The site on this BLUF domain-containing protein from Paracoccaceae posed a problem of mixed chemistry. A binder had to cover an oily patch, formed by a tryptophan, a methionine and their neighbours on a helix and the adjoining strands, while also accommodating the serines, arginines and exposed backbone around its rim.

Target sequence: MPNRSGAISLVEFSYVSEATSELPPSALLRLEAQARRFNLEHGLTGELRFDGRSFTQVLEGCWSAIMPLSARILTDRRHGSISISAFRPILARRFTTWSSVGFGVGEAAALRSAGAAGNLRFLPLVPCLPLEADAEDARDTVRATT

Starting binder, an 88-residue minibinder: SEEKELLKEIKEMIKIAKERLKDVIKDKEAKKLLKKASDEIIKVFKAYVKLKEKKDEKKAAKKYEKLPKAIFSFLQLVIKISNKNNKQ

Predicted complex (target, then binder):
């Protein structure tokens, strides 16, 4: 039986943006560490990718965590040219944890050299519409994360 | 309750956006649009809560479906304001 009048408690928030050209490597590491701490503490899953110029992130979690975080991300001066790829209810998580790619020494350059061949697990995102829902996928994903 | 917690976080989202855009918003039209978008989120959420209290689950679910769209509209406006003033 649905918990909230059939409403979906999980939300996907995804975006692409461009880093500030003057963001030094130590600031990138601090940004990653701050994101990791916050996201893991709040049960957020997904992936933050940095290729030396652009950030790409998929975040999955409860409304209560995603909403204030979205405002903080979208107004963060460490990036600009932000485009939301998705903001929608989802039935199931697609990630088991939160992780980052491209923040270690030399990793961003390696990602740029690899192009589309990188170890990217996100699927192309449909912009801005709520998912109609596949309840079966939600159960399978939850079992996979235990 | 879960509804009270969700309302608190909706209000926190709106507060954060308004505070961070305070010095970036240059005209009254943008400010009015942001207020209108944030008011719409609150309006949709409160309507949802009232329908839940009446145990009208079908109408409550329908109203709840409008919530992501209202939030998305608000967030798109935040980006538009932020991008316009961050890039020359």
């Amino acid at each position: 039986m649905p918990n909230r009048s059939g409403a979906i408690s999980l939300v996907e928030f995804s975006y692409v943006s461009e880093a500030t050209s003057e963001l030094p490597p130590s600031a990138l590491l601090r940004l990653e560490a701050q994101a990791r701490r916050f996201n893991l503490e709040h049960g957020l899953t997904g992936e933050l990718r940095f290729d030396g110029r652009s950030f790409t992130q998929v975040l999955e979690g409860c409304w209560s965590a995603i909403m204030p975080l979205s405002a903080r991300i979208l107004t963060d001066r460490r990036h600009g040219s932000i485009s939301i790829s998705a903001f929608r209810p989802i039935l199931a998580r697609r990630f088991t944890t939160w992780s980052s790619v491209g923040f270690g020494v030399g990793e961003a350059a390696a990602l740029r050299s690899a192009g589309a061949a990188g170890n990217l697990r996100f699927l192309p995102l449909v912009p801005c519409l709520p998912l109609e829902a596949d309840a079966e996928d939600a159960r399978d994903t939850v079992r996979a994360t235990t | 309750s879960e509804e009270k917690e969700l309302l608190k976080e909706i209000k926190e989202m709106i507060k954060i956006a308004k505070e961070r855009l305070k010095d970036v918003i240059k005209d009254k039209e943008a400010k009015k649009l942001l207020k209108k978008a944030s008011d719409e989120i609150i309006k949709v959420f409160k309507a949802y809560v009232k329908l839940k209290e009446k145990k009208d689950e079908k109408k409550a679910a329908k109203k709840y479906e409008k919530l992501p769209k209202a939030i998305f509209s608000f967030l798109q406006l935040v980006i538009k304001i932020s991008n316009k003033n961050n890039k020359q």

Structures and outcomes alike were computed rather than measured, each binding change coming from how a model rated the variant's interface.

At the start, the binder's helix 1 ran along the target helix from W63 to T75. Its helix 3 laid Y64, P68, I71, F72, L75 and I79 across the target's W63, L74, I84, F87 and nearby residues. Each candidate was built on, and compared with, the best design so far, called the reference.

## Candidate 1

I16V/Y64M was predicted to weaken binding. In helix 1, the shorter valine still met the target's A71 and R72 but no longer reached its P68. In helix 3, Y64 had rested against target A7 and W63 and hydrogen bonded to W63 and the I8 backbone. Methionine, lacking both ring and hydroxyl, made no lasting contact. Either loss could have contributed.

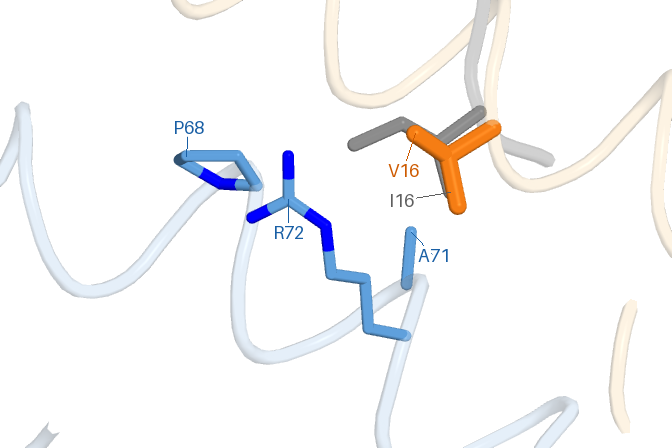
I16V beside target P68, A71 and R72, with the old side chain gray, the new one orange and target residues blue. The close-ups each come from a single predicted structure, whose polar contacts are dashed; the discussion ignores those that don't recur across predictions.

## Candidate 2

With I16A/K52Y/E57R, predicted affinity fell sharply. The model could not place this binder reliably, leaving no new contacts to read. Alanine removed most of the side chain that had covered target P68, A71 and R72. Binder K52, in helix 2, had hydrogen bonded to target S5, and E57 had only grazed that serine. The three effects could not be separated.

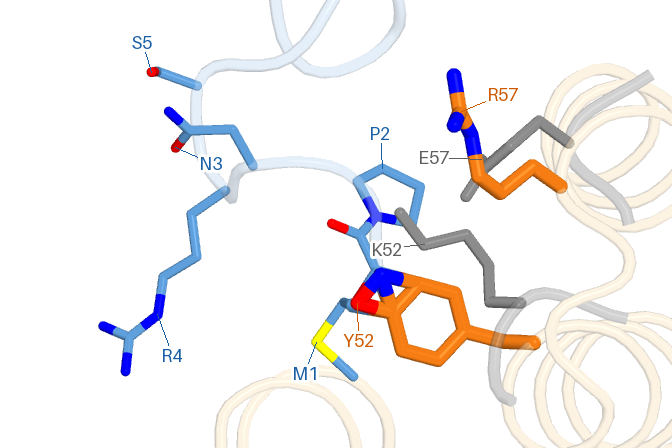
K52Y and E57R near target residues M1 to S5.

## Candidate 3

I10F/A17G/I79R was predicted to be neutral, although the binder settled differently. F10 added target W63 to the existing M67 contact, and position 17 still just brushed target A71. In helix 3, R79 kept isoleucine's contacts with target L74, I82 and I84 and added a hydrogen bond to the I82 backbone. Arginine's long aliphatic stem probably stood in for the hydrophobic residue.

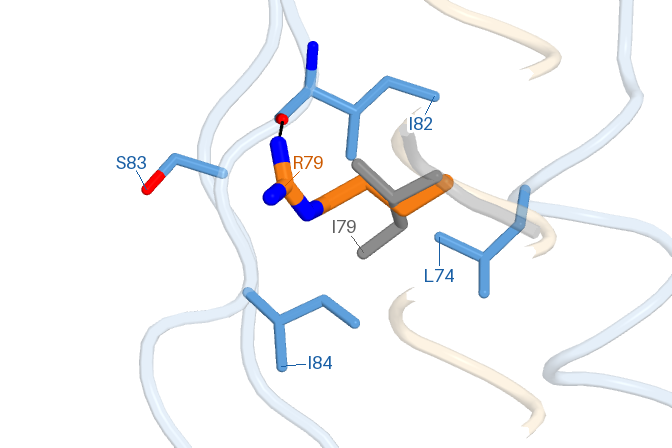
I79R with target L74, I82, S83 and I84, the old binder laid onto the new pose.

## Candidate 4

E2L/L75V ranked far lower, and no dependable binding arrangement emerged. Binder E2 had made no regular contact, whereas L75 had sat among target S70, L74 and F87 in the hydrophobic patch. Valine is shorter and less comfortable in a helix, which made L75V the likelier cause, though it was not tested alone.

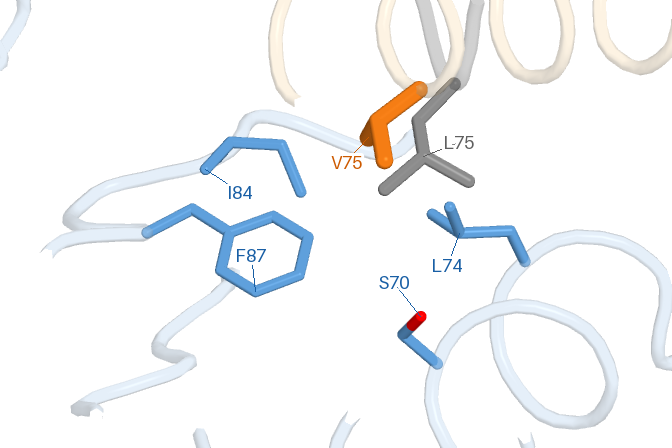
L75V among target S70, L74, I84 and F87.

## Candidate 5

Predicted affinity was much lower for I10F/I16L/A60P, whose docking was too uncertain to interpret. The first two mutations kept hydrophobic side chains facing target M67 and A71, respectively. Binder A60 had not engaged the target, but proline lacks the backbone NH that a helix needs. A distorted helix 3 was therefore a plausible explanation.

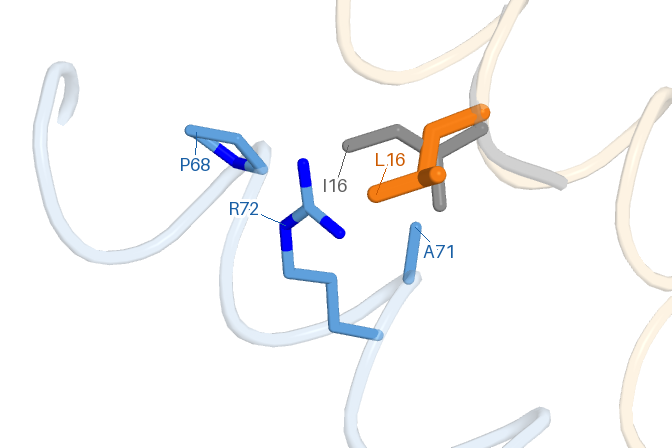
I16L near target P68, A71 and R72, the variant laid onto the earlier design's pose.

## Candidate 6

M13Q/A61R was predicted to be strongly deleterious, and the model found no convincing complex. Binder M13 had lain against target M67, and glutamine brought a polar amide of similar length to that greasy spot. Burying an amide without partners is costly, although the new arginine at the previously noncontacting position 61 could also have mattered.

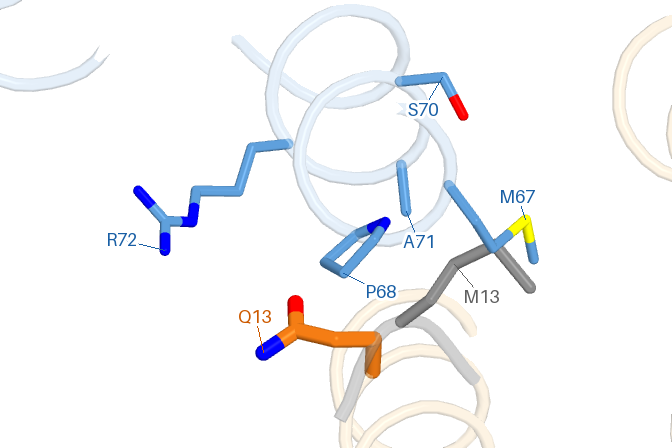
M13Q facing target M67, P68, S70, A71 and R72.

## Candidate 7

A17L/I71Y ranked lower. Y71 kept isoleucine's contacts with target W63, M67 and F87 and added hydrogen bonds to S70 and the M67 backbone, while L17 only skimmed target L74 and T75. However, the binder moved: its M13 left target M67, and its I16 left target P68 and A71. The added bulk may have displaced helix 1 at a cost the hydrogen bonds did not repay.

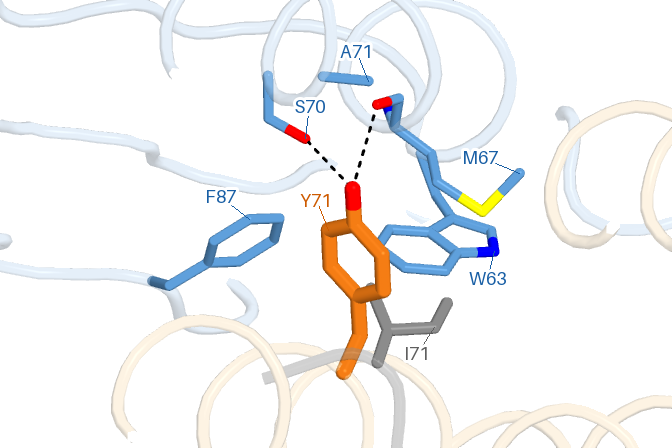
I71Y with target W63, M67, S70, A71 and F87.

## Candidate 8

L6M/E9I was predicted to strengthen binding and became the reference. E9 had held a carboxylate against target S64 and P68, and isoleucine extended that footprint to W63 and M67. M6 kept target W63 but gave up M67. As the binder repositioned, its P68 lost touch with target W63 and P89. Removing a charge beside the oily patch probably helped, though neither mutation was isolated.

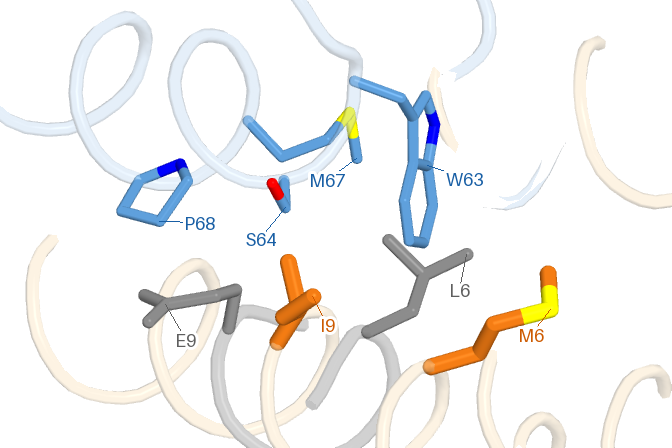
E9I and L6M against target W63, S64, M67 and P68.

## Candidate 9

E2Q/N83H left predicted affinity about the same, so the L6M/E9I design stayed the reference. Binder E2 had come to rest on target S5, which glutamine only brushed. Late in helix 3, histidine traded N83's hydrogen bonds to the target's S81 and I82 backbone for contact with G80. These rim interactions seemed replaceable, perhaps because water competes for them.

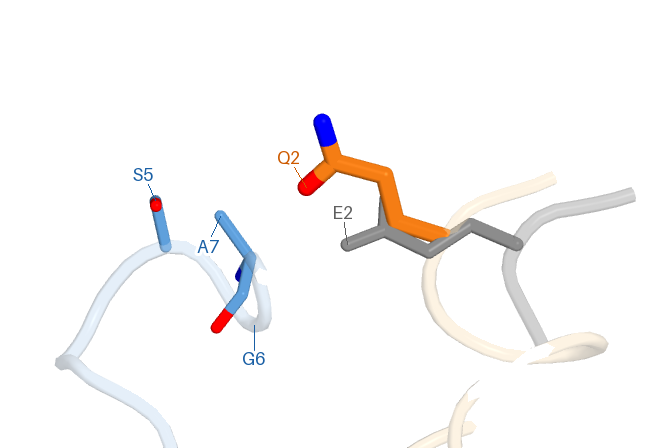
E2Q near target S5, G6 and A7.

## Candidate 10

For D23Y/I71Y/F72K, predicted affinity dropped steeply. Binder position 23 stayed clear of the target. Y71 again hydrogen bonded to target S70 and the M67 backbone, while binder I9 lost target W63 and M67. K72 exchanged phenylalanine's contacts with target I84 and L125 for F87, bringing a charge to a hydrophobic surface. Both tyrosine's bulk and that charge were suspects.

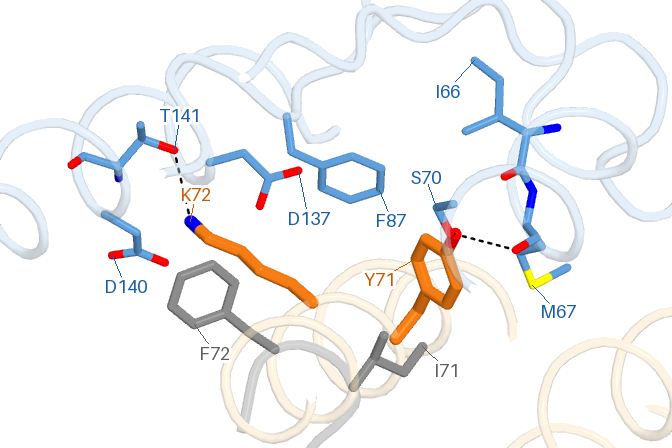
I71Y and F72K with target residues including I66, M67, S70 and F87.

## Candidate 11

M6F/E57A/L75I ranked about level with the reference and was not kept. F6 met target W63 as methionine had, and position 57 remained out of contact. In a somewhat different placement, I75 held target F87 but lost L74. Set beside candidate 4, this suggested that position 75 could accept a branched side chain if it kept leucine's size.

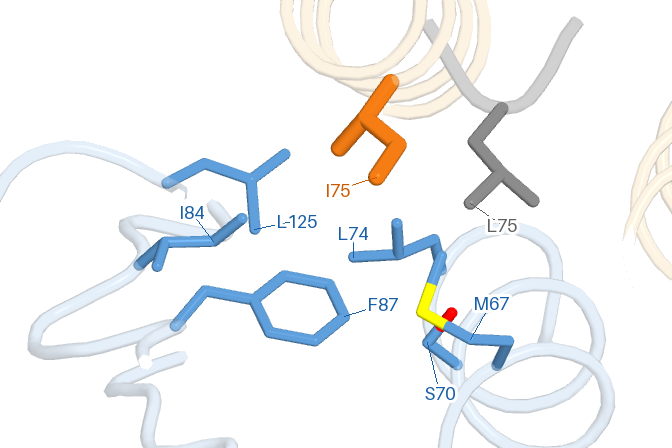
L75I with target residues including S70, L74, I84 and F87.

## Candidate 12

E12L/L21F was predicted to be deleterious. Both helix 1 positions kept their partners, with residue 12 against target P68 and residue 21 against target T75. The contacts did not explain the decline, but making these edge positions greasier or larger brought no predicted benefit.

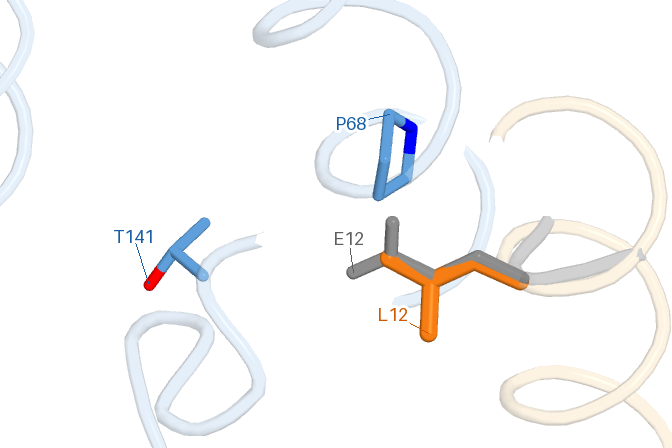
E12L with target P68 and T141, the old binder laid onto the new pose.

## Candidate 13

I9M/F72S was predicted to weaken binding greatly. The binder shifted, and M9 retained only target S64, abandoning W63, M67 and P68. In helix 3, the small, polar S72 lost phenylalanine's contacts with target I84 and L125 and formed no stable replacement. Hydrophobic coverage thus receded on both helices at once, which may explain the size of the fall.

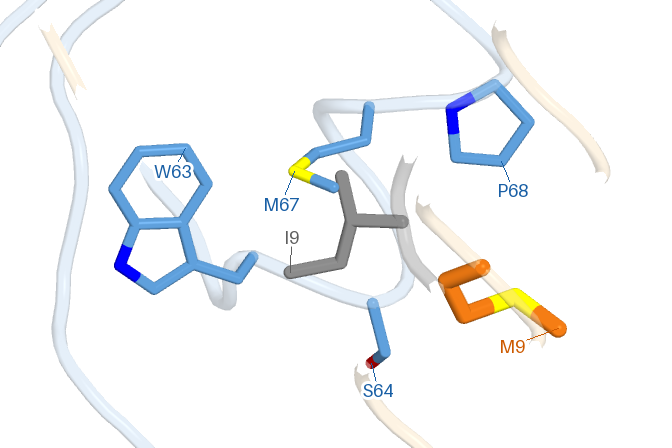
I9M beside target W63, S64, M67 and P68.

## Candidate 14

Predicted affinity was essentially unchanged by E2I/I25S/P68N, and the reference stood. I2 added target N3 to the S5 contact, and loop position 25 stayed away from the interface. Binder P68 had no persistent partner by then, and asparagine only fleetingly approached target W63, F87 and P89. A short polar side chain apparently gained little from that nonpolar surface.

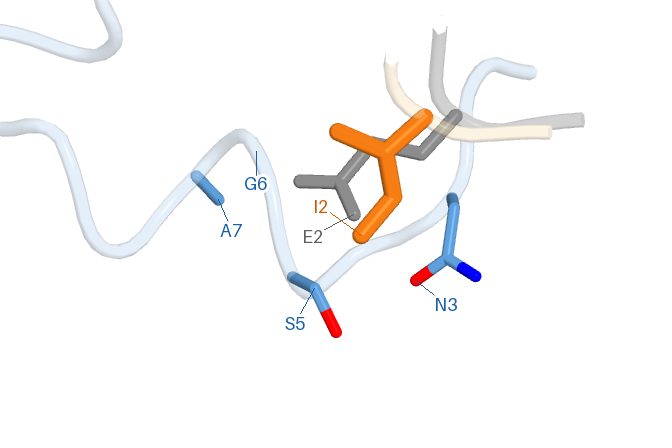
E2I near target N3, S5, G6 and A7.

## Candidate 15

With P68M/F72A/I79V, predicted affinity rose, and this design became the reference. Where proline had been idle, M68 reached target V11, W63, M67, F87, R88 and P89. A72 gave up target I84 and L125 but touched F87, and V79 kept target L74, I82 and I84. Binder Y64 also regained a hydrogen bond to target W63.

The long, flexible methionine probably filled a hydrophobic hollow, with the smaller residue one turn away perhaps making room. Removing proline may also have steadied helix 3. These contributions were not separated.

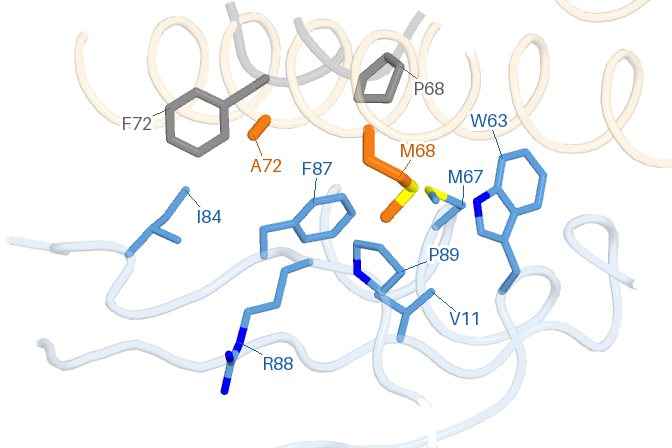
P68M and F72A with target V11, W63, M67, I84, F87, R88 and P89.

## Candidate 16

E12Y/I16L/N86Y was predicted to be neutral against the new reference. Y12 stayed on target P68 and gained a hydrogen bond to R72, while Y86 lost asparagine's bond to the target H79 backbone. L16 preserved isoleucine's contacts with target P68, A71 and R72. Its tolerance here pointed further toward A60P as the trouble in candidate 5.

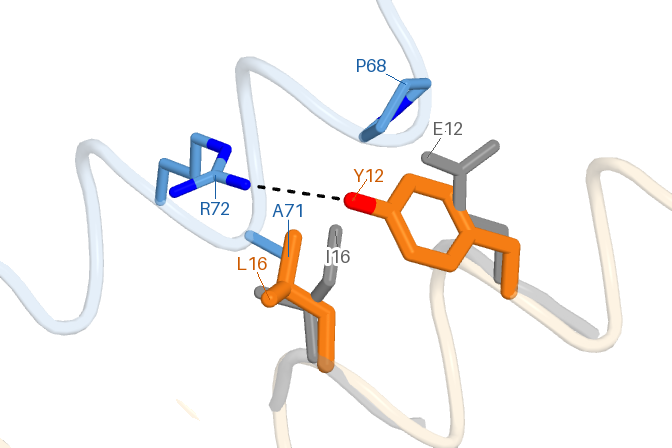
I16L and E12Y facing target P68, A71 and R72.

## Candidate 17

E2L/I9A ranked much the same as the reference and was not adopted. L2 reached target I8. A9 kept target S64 and M67 but lost W63, which binder Y64 and L67 now leaned against. Isoleucine's bulk therefore looked dispensable in this background, consistent with candidate 8 having profited from losing the glutamate. The tolerated E2L also strengthened the suspicion of L75V in candidate 4.

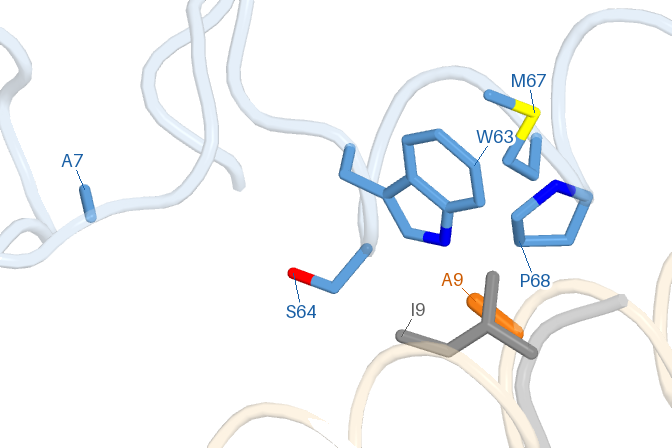
I9A with target A7, W63, S64, M67 and P68.

## Candidate 18

E2I/M6I made no appreciable difference to predicted affinity and was not kept. Position 2 went from glancing contact with the target's N-terminal loop to none. I6 lost target G6 but still met W63, as leucine, methionine and phenylalanine had, suggesting that hydrophobicity mattered more than shape there.

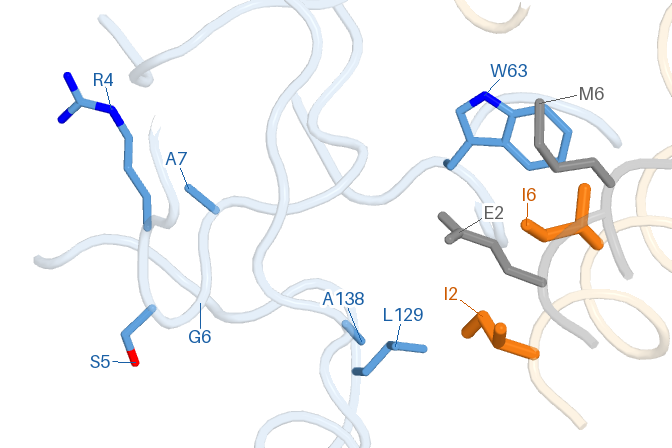
M6I and E2I with target residues including R4, S5, G6, A7 and W63.

## What the predictions favored

The best design was candidate 15, which carried L6M/E9I/P68M/F72A/I79V and ranked far higher than the starting binder.

Final sequence: SEEKEMLKIIKEMIKIAKERLKDVIKDKEAKKLLKKASDEIIKVFKAYVKLKEKKDEKKAAKKYEKLMKAIASFLQLVVKISNKNNKQ

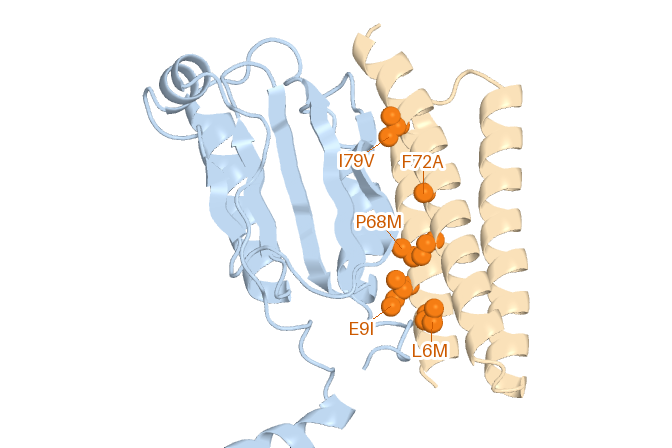
The final complex, with the target pale blue, the binder pale orange and side chains that differ from the start as orange spheres.

The predictions favored continuous nonpolar coverage of the target's W63, M67, L74 and F87. On binder helix 1, that meant hydrophobic residues at 6 and 10, an uncharged one such as isoleucine or alanine at 9, methionine at 13, and isoleucine or leucine at 16. On helix 3, they favored a long hydrophobic side chain at 68, isoleucine at 71 and a leucine-sized residue at 75, with Y64 supplying hydrogen bonds at the edge. Alanine served at 72 alongside M68. Position 79 accepted isoleucine, valine or arginine, and peripheral positions 2, 83 and 86 appeared tolerant.

Lower-ranked designs suggested avoiding polar or charged residues at binder positions 13 and 72, smaller side chains at 16 and 75, tyrosine at 71, loss of Y64, and a new proline in helix 3. Each warning came from combined mutations and remained an inference. Overall, the predictions favored well-fitted hydrophobic side chains over extra hydrogen bonds.